# Mutating a minibinder against a transposase IS200-like protein

The target is a transposase IS200-like domain-containing protein from the Bacteroidota/Chlorobiota group.

Target sequence: MAFSISSLWIHIIFSTKNRIPYLSWNVRHDVCSWLKEEAFKNEILIDIVNGVDNHLHVLVKLKTKQSVSEVVKWIKGSSSYYLNKKYNWEPKFSWQNGYAVYSISENQVNETRQYIFNQEKRHSRN

Starting binder: MDEIMMMRISLAVKIDNGWPTEVVKALVKKNSEAAMAEVPDDPDLQKALKKLKRKAKKAKNIHEVDDVVEEAIDSVVDIEIAEHLRNQ

In silico complex, binder last:
Amino acid sequence: MAFSISSLWIHIIFSTKNRIPYLSWNVRHDVCSWLKEEAFKNEILIDIVNGVDNHLHVLVKLKTKQSVSEVVKWIKGSSSYYLNKKYNWEPKFSWQNGYAVYSISENQVNETRQYIFNQEKRHSRN
Amino acid sequence: MDEIMMMRISLAVKIDNGWPTEVVKALVKKNSEAAMAEVPDDPDLQKALKKLKRKAKKAKNIHEVDDVVEEAIDSVVDIEIAEHLRNQ
């Protein structure tokens, strides 16, 4: 088995369907905390996940054998399932189709983490 | 549009580090113009970037600049997602 070294970081952004503000502060902290824990159990290395009422930002360190599309599908699918089981909204929760993903160089990781960490602060400012 | 997202992240860190409003506004103008030059044939992105330039110029303080740039990035992300879905 060959050993390899990688620095593969992605910044993923996705929104609630039609930007419906499902993700109130409590809901958002719940799903972000759950997602980080559950992703780790599934070998998906989420560095930070945060957002606002209608979208999330996720910083992931990809393993060399993982595809972007498989990781995003897992993140969106598992979180949608979790939210629907825990909260009984009408309409039922779903993410908007699609996502944005950006590659992040190693020297940009700290800035990207800070940006994601401060998402609530930015959107809650006067 | 990786450049626009990296611009947003860099500006956010500068704002958090207390950079002067007028310096940040100048960076927004410079970076939005560079981004417009990279997408001359995309009217949706051109419109979003022109709006960013206009609103950043009118911003009165650093928090207004921060809000304007974040709004613009949300729009760019939405446009890029829509364009990606159309190309599948």

All structures and binding outcomes described here come from computation, not measurement.

## Helix 1 and the end of helix 4

Problem: With the starting binder as the reference, what does Ala12Glu in helix 1 do?

Solution: The mutant ranks worse and is dropped. Binder Ala12 rests against target Tyr115, and its backbone forms a hydrogen bond with target Arg122. With glutamate, the model cannot place the binder reliably. An acid near an arginine may look attractive, but this spot probably has room only for a small side chain.

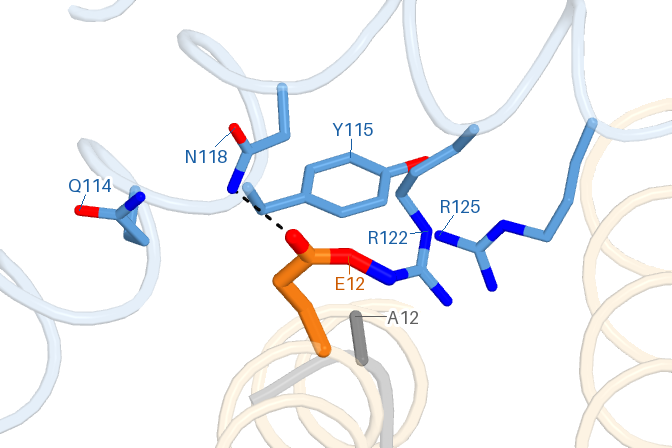
Ala12Glu near target Tyr115, Asn118 and Arg122, with the old side chain gray, the new one orange and target residues blue. Dashes in these pictures mark polar contacts in a single prediction; the text follows the consensus of the predictions, so the two can differ.

Problem: How does Met5Trp/Ile81Ser, which alters helices 1 and 4, compare with the reference?

Solution: It is less likely to bind, by the model, so the reference stays. Binder Met5 lies against target His11 and Tyr102, while binder Ile81 covers target Gly98, Tyr99 and Ala100. No dependable complex emerges for the mutant. Tryptophan may crowd its site, or serine may give up needed nonpolar packing; the pair does not tell us which.

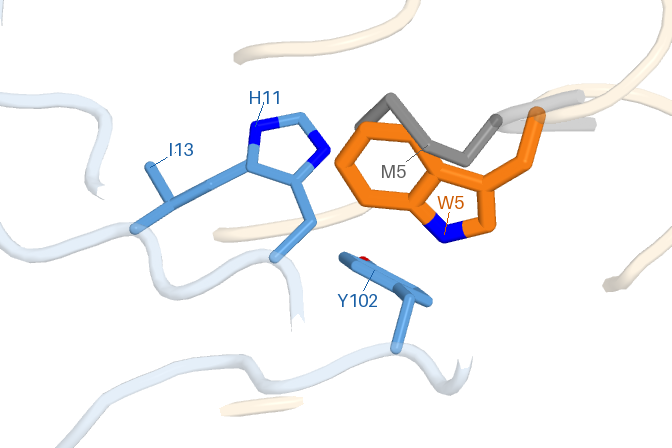
Met5Trp, overlaid on the reference pose, with target His11, Ile13 and Tyr102.

Problem: What follows from His84Asn/Leu85Asn at the end of helix 4?

Solution: This mutant ranks better and becomes the reference. Binder His84 has no lasting contact, whereas Asn84 hydrogen-bonds to the backbone of target Tyr99. Binder Asn85 gives up leucine's contact with target Gly98, but still touches target Asn97 and bonds to its backbone. Binder Glu80 also gains packing against target Tyr102. Short amides are good partners for exposed backbone, which may explain the gain, though neither mutation can be credited alone.

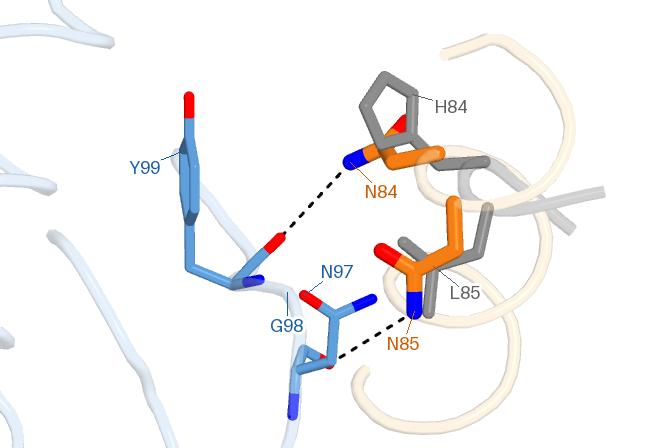
His84Asn/Leu85Asn alongside target Asn97, Gly98 and Tyr99.

Problem: How does the binder respond to Val68Ala/Ile81Val/Asn85Leu, all in helix 4?

Solution: It is expected to be a far stronger binder, and all three mutations carry forward. Binder Val81 covers target Gly98, Tyr99 and Ala100, as isoleucine does. The restored Leu85 trades asparagine's hydrogen bond for packing across target Asn97 and Gly98, and binder position 68 has no stable contact either way.

Helix 1 changes too: binder Asp2, Ser10 and Val13 gain contacts with target Ser103, Glu111 and Gln114, respectively, while binder Met5 leaves target His11. Binder Arg8 loses its packing on target Tyr115, but also its proximity to the like-charged target Arg122. The binder may be settling into a better fit, though the mutation responsible is unknown.

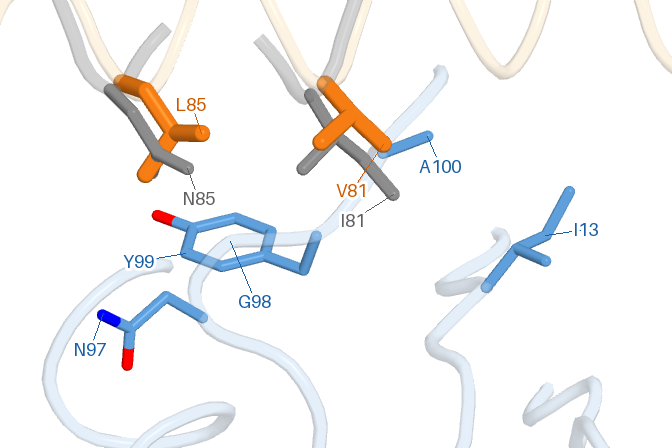
Ile81Val/Asn85Leu with target Ile13 and the stretch from Asn97 to Ala100.

Problem: What is the effect of Ala12Leu, a nonpolar substitution in helix 1?

Solution: It is predicted to be strongly deleterious and is not kept. Where alanine fits beside target Tyr115 and Arg122, leucine leaves the binder's placement uncertain. Since both a charged and a nonpolar replacement lose ground, size is the likely limit.

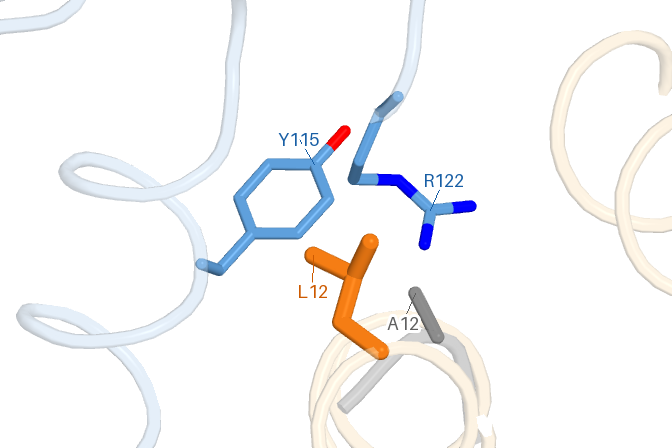
Ala12Leu, overlaid on the reference pose, beside target Tyr115 and Arg122.

## Along helix 4

Problem: Does shortening a helix 4 side chain through Glu80Ser change the prediction?

Solution: The mutant is more likely to bind, by the model, and is the new reference. At this stage binder Glu80 only packs against target Ala100 and Tyr102. Serine keeps that packing and adds a hydrogen bond to the tyrosine. Its short hydroxyl seems to suit this target strand better than a long, flexible acid.

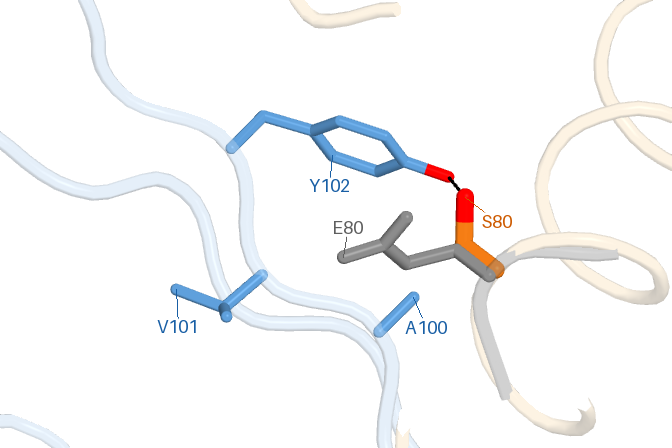
Glu80Ser next to target Ala100, Val101 and Tyr102.

Problem: Where does His63Asn/Ser80Asn, also in helix 4, rank?

Solution: It ranks worse, leaving the reference unchanged. Binder Asn80 keeps serine's packing, but its hydrogen bond goes to the backbone of target Val101 instead of Tyr102. Binder Asn63 merely grazes target Arg125, where the histidine has no consistent contact in this reference, and binder Val13 loses target Gln114. The tyrosine may be the better bonding partner, although the mutation at 63 could also contribute.

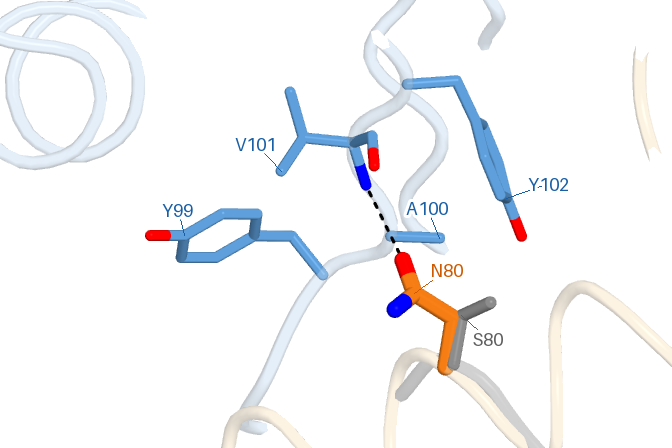
Ser80Asn with target Tyr99, Ala100, Val101 and Tyr102.

Problem: What happens with Ser75Glu/Val76Ala in the middle of helix 4?

Solution: The pair is predicted to be beneficial and joins the reference. Neither residue at binder position 75 holds on to the target. Binder Ala76 loses valine's packing against target Tyr102 but keeps the hydrogen bond from its own backbone. Farther away, binder Asp67 gains a salt bridge to target Arg125. That bridge may help, as may the helix-forming tendency of glutamate and alanine; the local contacts do not explain the gain.

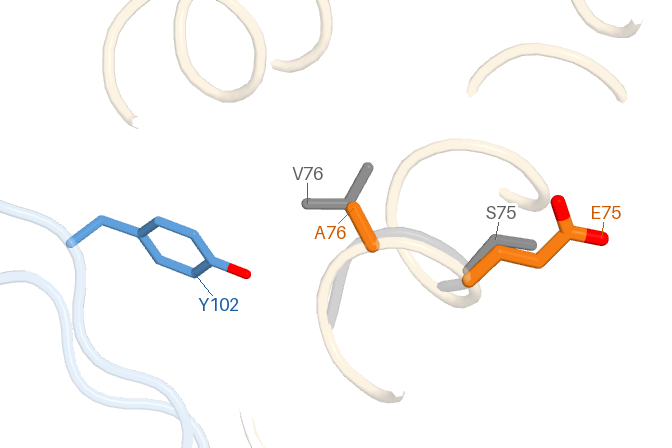
Ser75Glu/Val76Ala shown with target Tyr102.

## The first turns of helix 1 and the middle of helix 4

Problem: How do the conservative helix 1 mutations Asp2Asn/Ile9Val fare?

Solution: Together they rank far worse and are discarded. Binder Asn2 reproduces aspartate's contacts with target Tyr102 and Ser103. Binder Val9 still meets target Tyr115 and also touches Glu111. The losses lie elsewhere: binder Ser10 and Glu70 no longer hydrogen-bond to target Glu111 and Tyr115, respectively, and binder Asp16 stops packing against target Arg122. Modest substitutions can apparently disturb contacts on both helices.

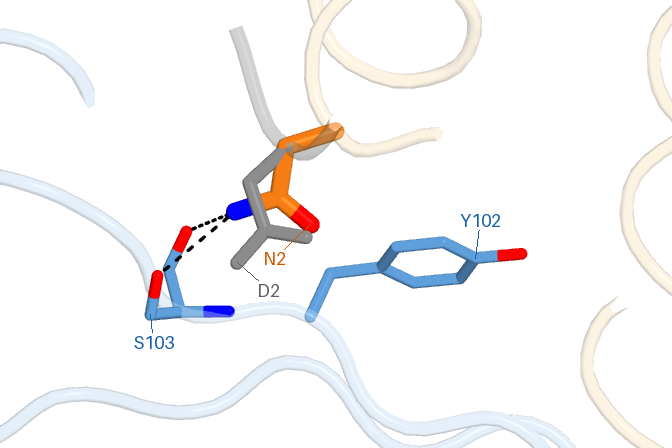
Asp2Asn beside target Tyr102 and Ser103.

Problem: What does Ser10Tyr/Val77Trp do by adding aromatic side chains to helices 1 and 4?

Solution: A much weaker binder is expected, so the reference stands. Binder Ser10 hydrogen-bonds to target Glu111, and binder Val77 sits against target Ile13. The mutant has no convincing docked arrangement. Either aromatic group could be too bulky for a site that a compact residue already serves.

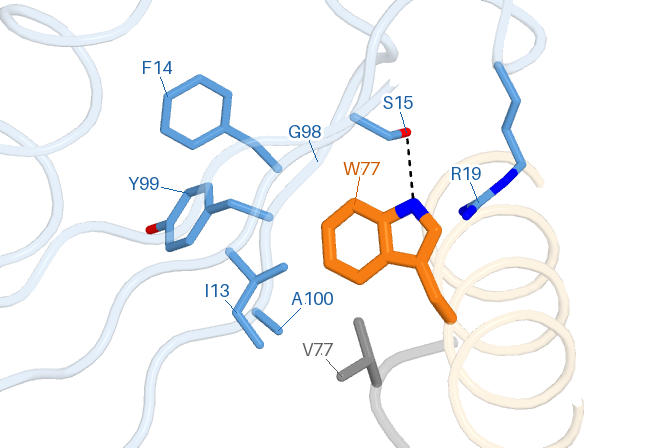
Val77Trp among target residues including Ile13, Arg19 and Tyr99.

## The acidic stretch of helix 4

Problem: What is predicted for Asp66Pro, early in helix 4?

Solution: By the model, this mutant is far less likely to bind, and it is set aside. Binder Asp66 forms salt bridges with target Arg122 and Arg125; with proline, no trustworthy complex is found. Proline removes the charge and tends to disrupt helices, and either effect could matter.

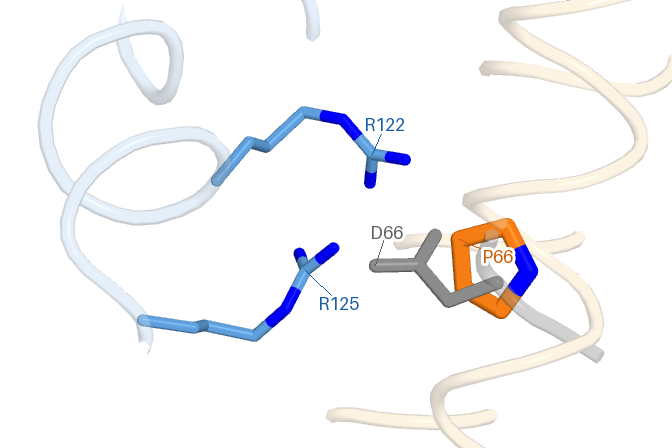
Asp66Pro, overlaid on the reference pose, with target Arg122 and Arg125.

Problem: How does Glu70Asp/Ser80Ala, which trims two helix 4 side chains, compare?

Solution: It ranks far worse, and neither mutation is retained. Binder Asp70 keeps the salt bridge to target Arg122 but lacks glutamate's hydrogen bond to target Tyr115, probably for want of reach. Binder Ala80 has no hydroxyl to offer target Tyr102 and only brushes that residue and Ala100. Binder Ala76 also loses its bond to the same tyrosine, and binder Asp16 its packing against target Arg122. Either mutation could account for the decline.

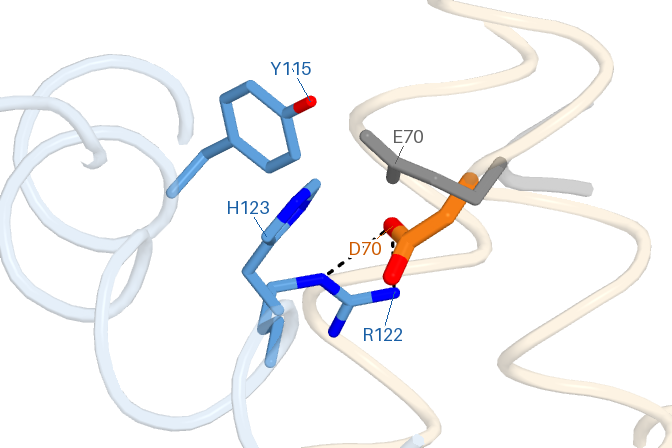
Glu70Asp near target Tyr115, Arg122 and His123.

Problem: What about Asp66Gln, which puts a neutral amide in helix 4?

Solution: This mutation is predicted to be highly deleterious, so aspartate stays. Glutamine cannot form its salt bridges to target Arg122 and Arg125, and the model settles on no clear binding mode. Because glutamine is comfortable in helices, the lost negative charge is the simplest explanation that also covers proline.

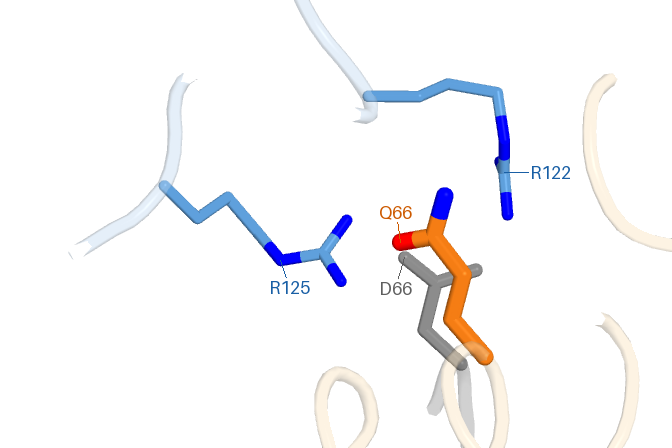
Asp66Gln, overlaid on the reference pose, beside target Arg122 and Arg125.

## Around the target helix and its nearby loop

Problem: How does Ile9Met/Asp16Asn in helix 1 affect the binder?

Solution: The mutant is expected to be a far weaker binder and is not adopted. In the reference, binder Ile9 leans on target Tyr115, while binder Asp16 hydrogen-bonds to target Asn118 and pairs with the charge of Arg122. The mutant's position is too uncertain to read contacts from. Losing the acid is a plausible cause, but flexible methionine may also fit less well than branched isoleucine.

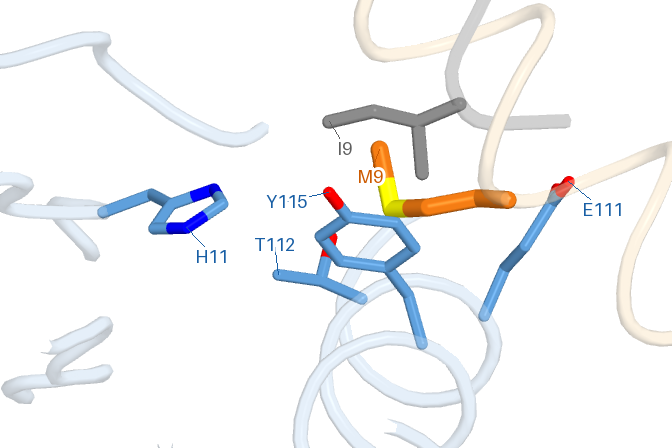
Ile9Met with target His11, Glu111, Thr112 and Tyr115.

Problem: What comes of Lys14Thr/Ile73Val, in helices 1 and 4?

Solution: Binding becomes much less likely, by the model, and the reference holds. Binder Lys14 only skims target Glu111, whereas binder Ile73 presses against target Tyr115. The mutant cannot be docked with confidence. Valine may fall short of the tyrosine, or threonine, a poor helix former, may unsettle helix 1.

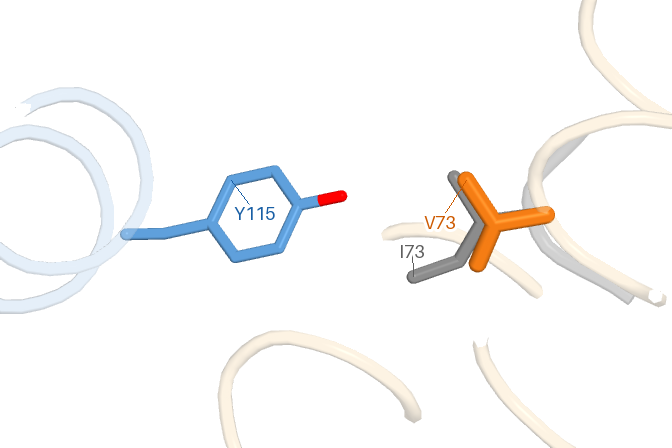
Ile73Val next to target Tyr115.

Problem: Where does Asp16Glu/Leu85Glu, with a new glutamate in each of helices 1 and 4, stand?

Solution: It ranks far worse and is left behind. Binder Asp16 engages target Asn118 and Arg122, and binder Leu85 covers target Asn97 and Gly98; the mutant yields no reliable arrangement. Glutamate may be too long at binder position 16 despite keeping the charge, or too polar to replace leucine against the loop.

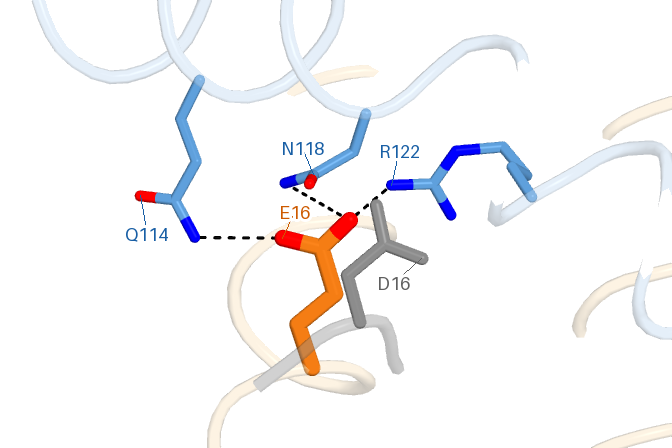
Asp16Glu near target Gln114, Asn118 and Arg122.

## The whole interface

The best design overall carries Val68Ala/Ser75Glu/Val76Ala/Glu80Ser/Ile81Val/His84Asn. It ranks far better than the start, and its interface is predicted with confidence.

Final binder: MDEIMMMRISLAVKIDNGWPTEVVKALVKKNSEAAMAEVPDDPDLQKALKKLKRKAKKAKNIHEVDDAVEEAIDEAVDISVAENLRNQ

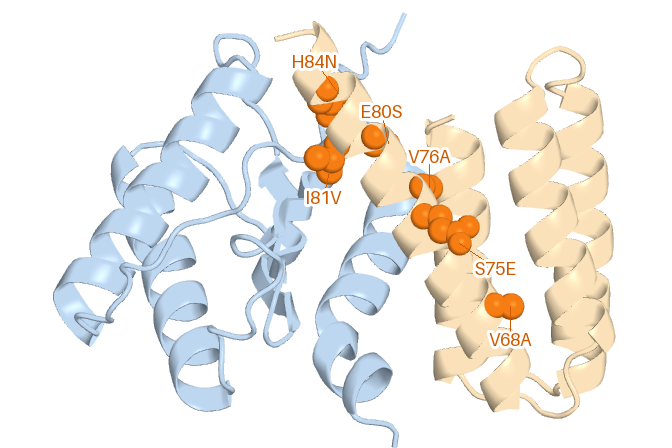
The final complex, with the target pale blue, the binder pale orange and side chains that differ from the start as orange spheres.

The predictions favor a binder that surrounds target Tyr115 with closely fitting nonpolar side chains: Ile9, Val13, Ile73 and a small Ala12. Beside them, they favor acids facing target Arg122 and Arg125, supplied by binder Asp16, Asp66, Asp67 and Glu70. The case for charge is clearest at position 66, while glutamate at 70 also reaches target Tyr115.

Along the target's strands and loop, the preferred residues are mostly compact. Binder Ser80 offers a hydroxyl to target Tyr102, and its introduction is the only gain traced to a single mutation. Binder Val77 covers target Ile13, and binder Val81 and Leu85 cover target Asn97 to Ala100, where binder Asn84 bonds to the backbone.

The predictions argue against enlarging binder position 12 or removing the acid at 66. Less certainly, because these mutations come in pairs, they also disfavor large aromatics at binder positions 5, 10 and 77, shorter side chains at 9, 70 and 73, and replacing Asp16 or Ser80.